A single tryptophan lies near the end of the target, a PTS dihydroxyacetone transporter protein from Bacillales, and marks one edge of a helical site rich in methionine and dotted with charges. A 78-residue minibinder faced this site with its first and third helices.

Target sequence: MESMELASFQIISTVGGARSKITEALQCARQRNFTEAYQKIDEANEFLKEGHKNHVDLIQKEADGQEIPFSMLFMHAEDQFMSVYLLRDIAYEMIAMWKEIK

Starting binder: SMMELYFSLIRQAYGEIYEELLIVAEELRKRMSGKEAKTIDEQIAAVDKLLNADEPDKIKITAALRKLHRSLRKIAKQ

A model of the two together, with the target as the first chain:
């Protein structure tokens, strides 16, 4: 049971890193530093890949017959993933938009 | 309660996306027609209402955020 919470904390941490990089990318784009903005998105994608890998490991344990207990922390980790994927998808479009503004 | 914590975390996570879209909306204000500004304001109000609901629904919030994003993208491209 503690391993589920540890895994959830690890997922939240890597998703948090991705969110921070996307926020930085948007700040760079607002300042018209577009090369750096895309570099920040690339860094965010590496964080998301790490978080996804941890998430897939939990899914594999369930498929192998291990019990995966429900917890509010795990639900929070799932919601963080969904919100950051949405933010990243929108961020690509927002960077393109800043390029077009003036 | 645990449900109140869960709802608070939904507001926090999706609220961050909303804040970024508000920054974009303010930057694009000079390019909006009166009709476009009214549409954006209505879409902002819709997101705000969903985020402040007692039991925020992440599916409805996501849909409202994507709608606002699509509208802002159209304005940016004109």
């Amino acid at each position: 049971m503690e391993s589920m919470e540890l895994a959830s904390f690890q997922i939240i941490s890597t998703v948090g890193g991705a969110r921070s990089k996307i926020t930085e990318a948007l700040q760079c784009a607002r300042q018209r530093n577009f090369t750096e903005a895309y570099q920040k998105i690339d860094e965010a994608n590496e964080f998301l890949k790490e978080g996804h890998k941890n998430h897939v490991d939990l899914i594999q344990k369930e498929a192998d017959g291990q019990e995966i207990p429900f917890s509010m922390l795990f639900m929070h980790a799932e919601d963080q993933f969904m919100s950051v994927y949405l933010l990243r998808d929108i961020a690509y479009e927002m960077i393109a938009m800043w390029k077009e503004i003036k | 309660s645990m449900m109140e914590l869960y709802f608070s975390l939904i507001r926090q996570a999706y609220g961050e996306i909303y804040e970024e879209l508000l920054i974009v909306a303010e930057e694009l204000r000079k390019r909006m027609s009166g009709k476009e500004a009214k549409t954006i304001d209505e879409q902002i109000a819709a997101v705000d209402k969903l985020l402040n609901a007692d039991e925020p629904d992440k599916i409805k919030i996501t849909a409202a955020l994507r709608k606002l994003h699509r509208s802002l993208r159209k304005i940016a491209k004109q």

Each round made one mutation in the parent, the best design up to that point. All structures were predicted, and all outcomes were calculated from their interfaces rather than measured.

## Round 1: Y14D

The mutation Y14D, in helix 1, was computed to be unfavorable. The binder's Tyr14 had rested against the target's Ser83, but the variant could not be placed reliably, so its contacts were unknown. A short, charged aspartate probably made a poor substitute for the broad surface of an aromatic ring.

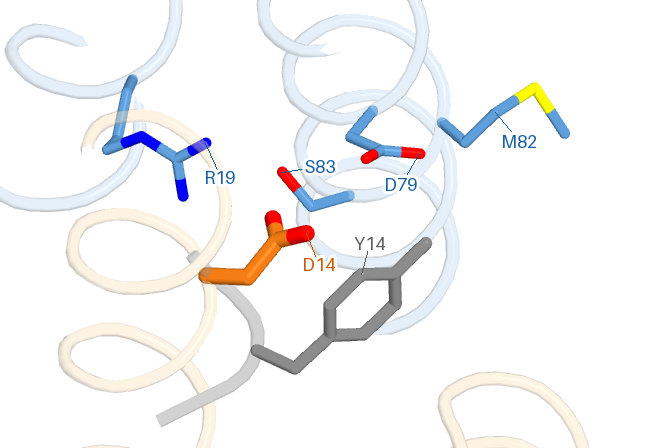
Y14D is overlaid on the parent's pose, with the old side chain gray, the new one orange, and target residues Arg19, Asp79, Met82 and Ser83 blue. Here and below, any dashes link polar atoms that lie close in one sampled model; the discussion ignores those that don't recur across predictions.

## Round 2: L28M

Farther along helix 1, L28M was predicted to be neutral. Methionine met the target's Ile101 as leucine had, although the binder's Ala76 lost its contact with the target's Met97. Exchanging one hydrophobic side chain for another offered no evident advantage, and leucine stayed.

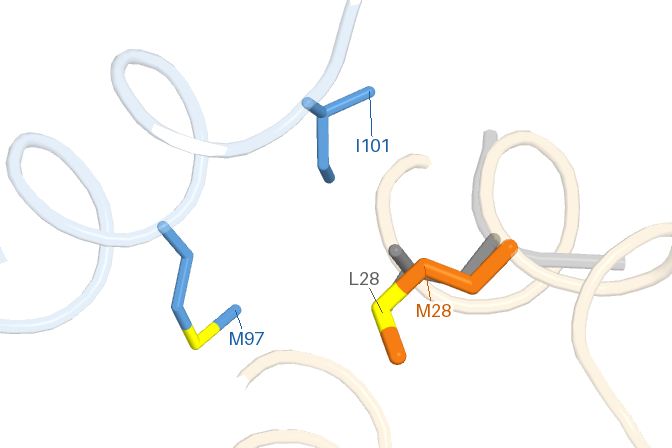
L28M is shown beside target residues Met97 and Ile101.

## Round 3: L21R

L21R was predicted to be strongly deleterious. In helix 1, Leu21 had only grazed the target's Ile90 and Met94, and the arginine variant yielded no dependable binding arrangement. So faint a contact hardly explained the penalty, which more likely came from forcing a long, charged side chain against a hydrophobic patch.

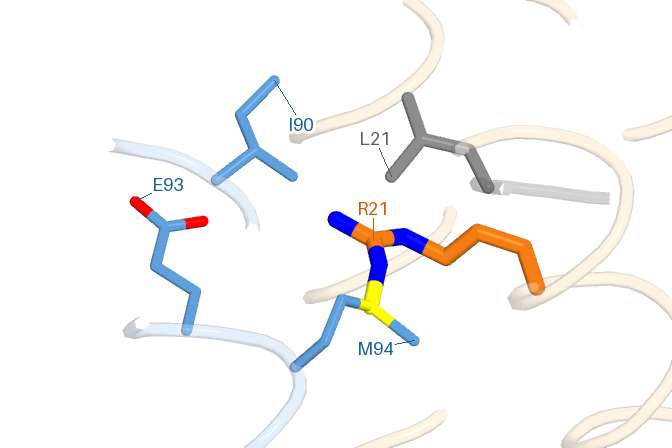
L21R is shown with target residues Ile90, Glu93 and Met94.

## Round 4: L9M

The predicted effect of L9M was neutral, and the parent was retained. Both side chains lay against the target's His76, suggesting that either gave helix 1 enough nonpolar surface to meet the histidine.

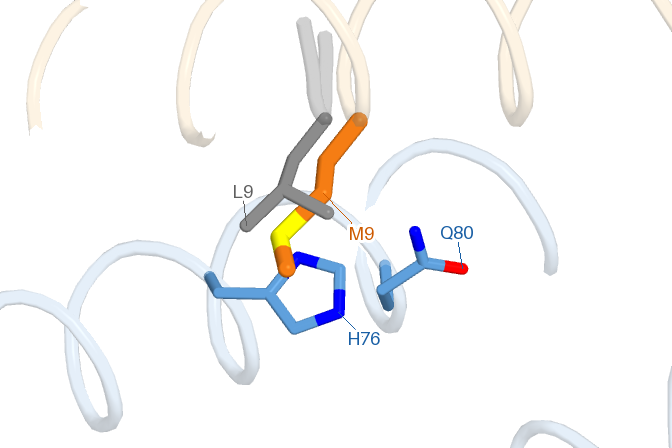
L9M appears next to target residues His76 and Gln80.

## Round 5: V24L

V24L was computed to be favorable and was carried forward. Like valine, leucine at this helix 1 position nestled among the target's Met94, Met97 and Trp98. Since the partners were unchanged, the gain may have come from the larger side chain filling this hydrophobic patch more completely.

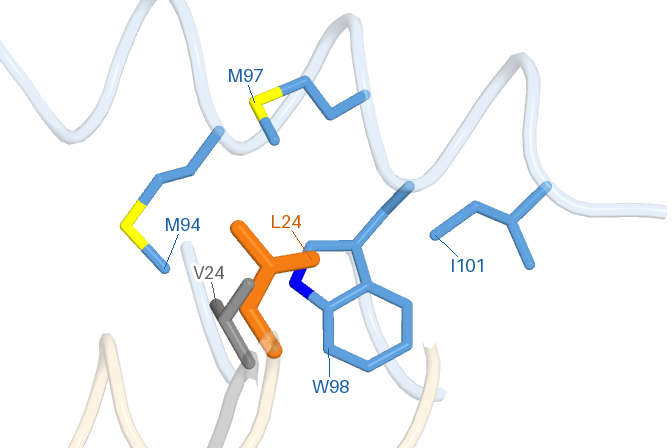
V24L is shown among target residues Met94, Met97, Trp98 and Ile101.

## Round 6: E27M

One helical turn away, E27M was computed to be unfavorable. The binder's Glu27 had lain against the target's Trp98 and Ile101, whereas the placement of the variant was uncertain. Methionine might seem suited to such nonpolar neighbors, so the result hinted that glutamate's charged end also mattered.

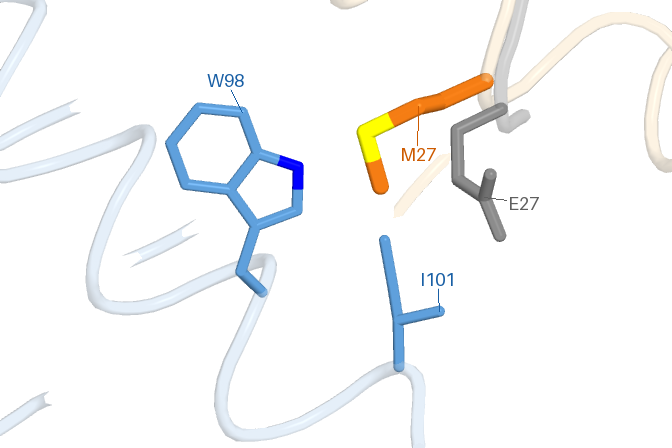
E27M is drawn with target residues Trp98 and Ile101.

## Round 7: L21A

L21A was predicted to be neutral and was not adopted. The binder's Leu21 now packed against the target's Met94, which alanine scarcely reached. The binder's Tyr6 also lost the target's Met72, and its Ile17 lost the target's Ser83 and Leu86. This tolerance suggested that the earlier penalty arose from introducing arginine more than from removing leucine.

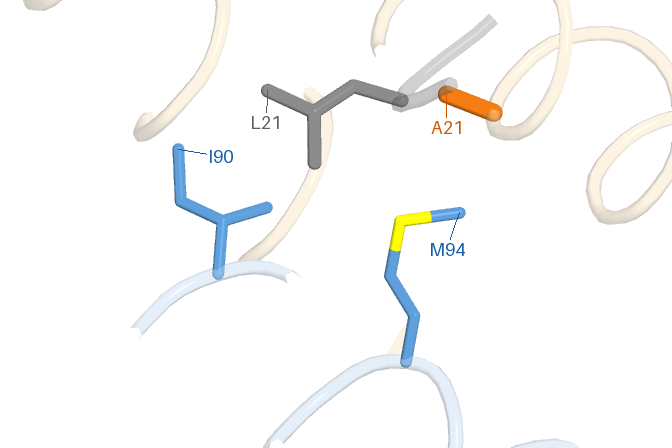
L21A is shown beside target residues Ile90 and Met94.

## Round 8: M3N

Near the binder's amino terminus, M3N had a neutral predicted effect. Neither methionine nor asparagine kept a consistent contact with the target, which probably explained the indifference to polarity. The parent was unchanged.

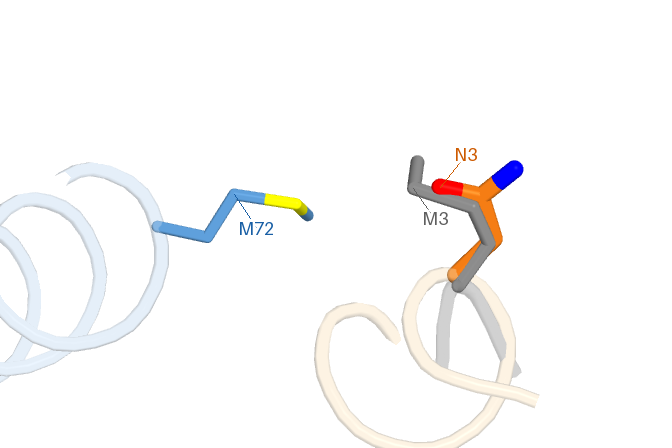
M3N is drawn with target residue Met72.

## Round 9: E27D

E27D was predicted to be deleterious. Aspartate still touched the target's Trp98 and gained a hydrogen bond to it, but no longer reached Ile101. Elsewhere, the binder's Leu21 and Thr62 parted from the target's Met94 and Leu86, respectively, and its Arg66 lost a salt bridge to the target's Asp89. Taken with E27M, this implied that neither charge nor length alone could replace glutamate.

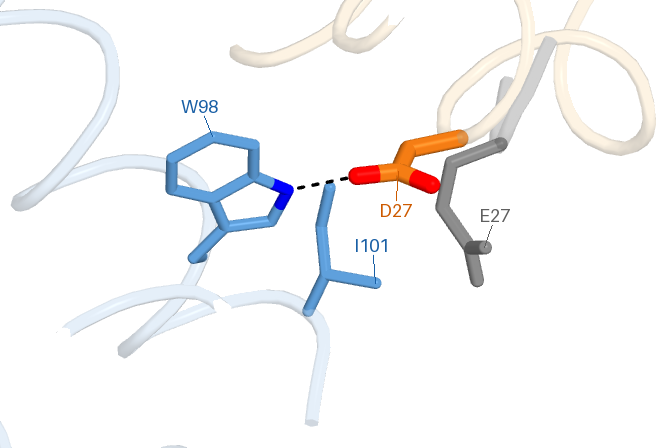
E27D appears alongside target residues Trp98 and Ile101.

## Round 10: Y6R

Y6R, early in helix 1, was computed to be strongly favorable and gave the new parent. Tyrosine had touched the target's Met72 and Asp79, forming a hydrogen bond to the latter. Arginine made a salt bridge to Asp79 while lying against Met72 and Met75. The binder's Ile10 also gained contact with that aspartate, and its Tyr14 formed a hydrogen bond to the backbone of the target's Ser83. With an aliphatic stem and a flat, positive head, arginine appeared well matched to an acid set beside methionines.

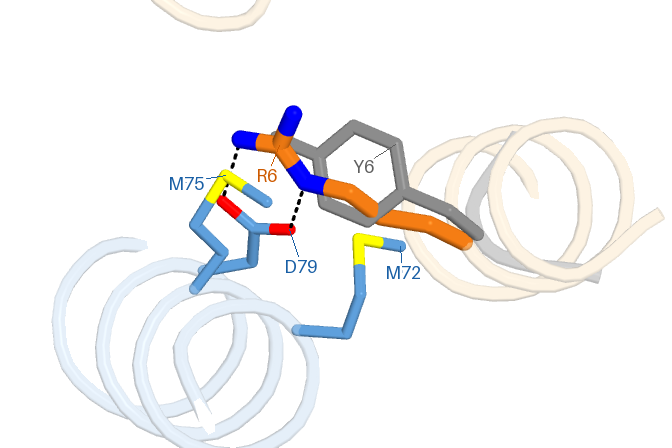
Y6R is shown with target residues Met72, Met75 and Asp79.

## Round 11: E20Q

E20Q, midway along helix 1, was predicted to be neutral, so glutamate remained. Glutamine preserved contact with the target's Leu26, added Met94, and replaced the salt bridge to Arg30 with a hydrogen bond. Meanwhile, the binder's Arg73 came away from the target's Met97. These gains and losses may have roughly balanced.

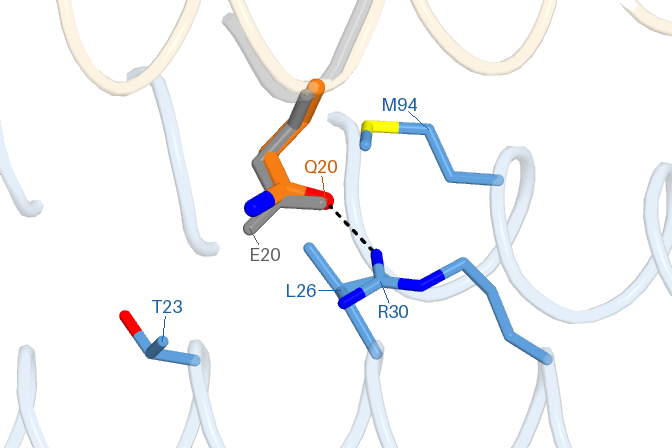
E20Q is drawn among target residues Thr23, Leu26, Arg30 and Met94.

## Round 12: R6K

R6K was computed to be strongly unfavorable. Lysine kept the salt bridge to the target's Asp79 but gave up the packing against Met72 and Met75. The contacts that the binder's Ile10 and Tyr14 had gained with arginine disappeared, as did one between its Ile17 and the target's Ser83. Positive charge alone thus seemed insufficient, and arginine was retained.

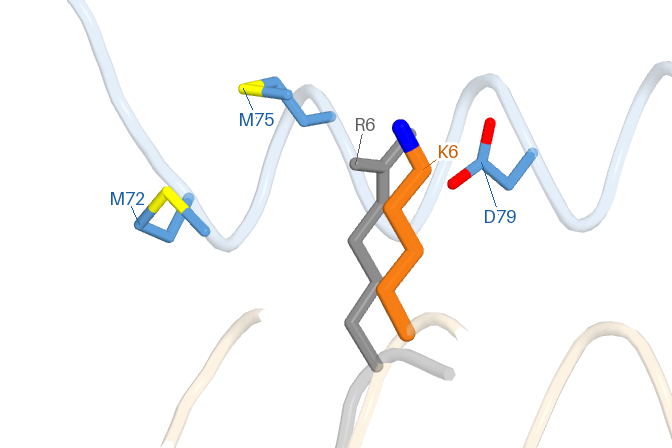
R6K is shown beside target residues Met72, Met75 and Asp79.

## Round 13: H69V

In helix 3, H69V was predicted to be beneficial and was incorporated into the parent. Valine touched the target's Ile90 and Glu93, as histidine had. The binder's Ile17 and Leu72 gained packing against the target's Ile90 and Met97, respectively, while its Ile17, Leu65 and Arg73 lost packing against the target's Ser83, Leu86 and Glu93, in that order. A compact nonpolar side chain may have let the helices settle better onto the hydrophobic surface, although these mixed changes left the cause uncertain.

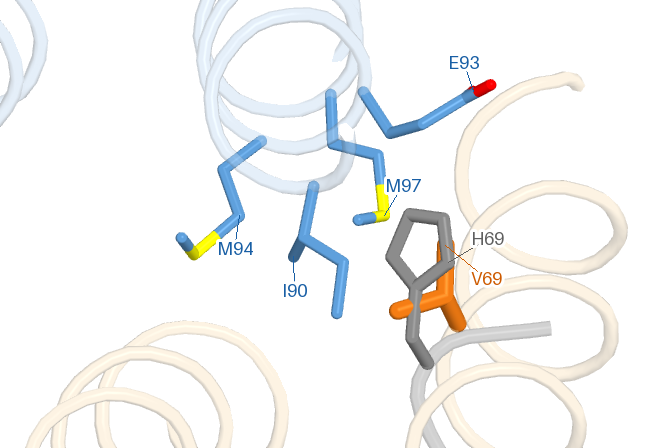
H69V appears with target residues Ile90, Glu93, Met94 and Met97.

## Round 14: L28S

The prediction for L28S was neutral, and leucine was kept. Serine only brushed the target's Ile101, against which leucine had packed, while the binder's Arg73 gained a salt bridge to the target's Glu100. Together with L28M, this suggested an undemanding position at the rim of the interface.

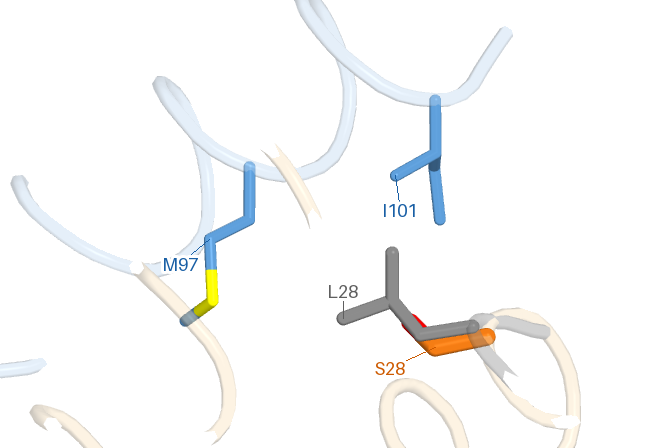
L28S is drawn next to target residues Met97 and Ile101.

## Round 15: A13S

A13S, in helix 1, was predicted to be neutral and was set aside. Alanine made glancing contact with the target's Gln80 and Ser83, and serine added an equally faint one with Arg19. Despite the polar surroundings, the hydroxyl apparently found no firm partner.

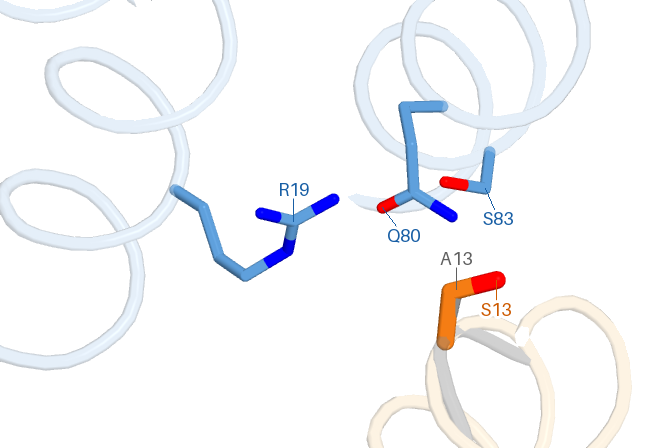
A13S is shown with target residues Arg19, Gln80 and Ser83.

## Round 16: A76G

Near the end of helix 3, A76G had a neutral predicted effect and left the parent in place. Alanine had sat against the target's Met97 and Glu100, whereas glycine just reached the latter. A new salt bridge from the binder's Arg73 to that glutamate may have offset the missing methyl group.

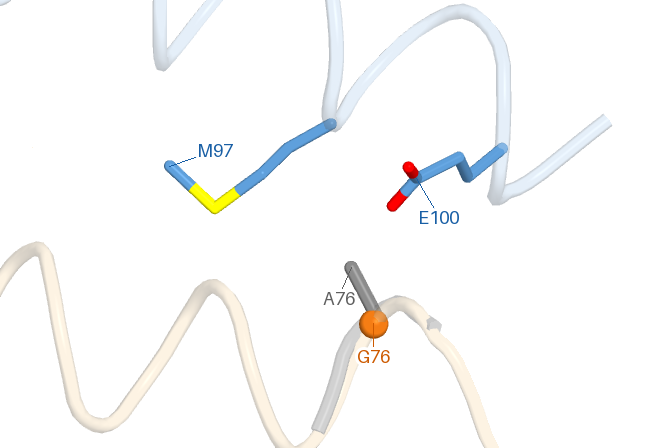
A76G is drawn beside target residues Met97 and Glu100.

## The resulting design and the preferences of the site

The best design emerged in round 13 and combined V24L, Y6R and H69V. Together these mutations were computed to be strongly favorable relative to the start, and the interface was predicted with confidence.

Final binder: SMMELRFSLIRQAYGEIYEELLILAEELRKRMSGKEAKTIDEQIAAVDKLLNADEPDKIKITAALRKLVRSLRKIAKQ

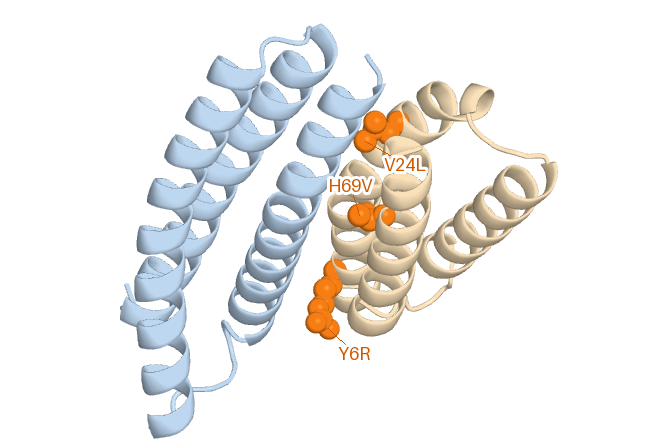
The final complex is shown with the target pale blue, the binder pale orange, and the side chains that differ from the start as orange spheres.

Above all, the predictions favored arginine at binder position 6, where it paired with the target's Asp79 and covered Met72 and Met75. On the hydrophobic surface, they preferred leucine to valine at binder position 24, against the target's Met94, Met97 and Trp98, and valine to histidine at position 69, against the target's Ile90 and Glu93. They also favored keeping the binder's Tyr14 by the target's Ser83, and its Glu27 by the target's Trp98.

Salt bridges from the binder's Glu16, Lys58, Arg66 and Arg73 to the target's Arg19, Asp79, Asp89 and Glu93 bordered the modelled interface, although their contributions were untested. Binder positions 3, 9, 13, 20, 28 and 76 tolerated the substitutions tried, and position 21 accepted leucine or alanine. The predictions argued against arginine at position 21, aspartate at 14, methionine or aspartate at 27, and lysine at 6, where preserving the charge did not preserve the packing.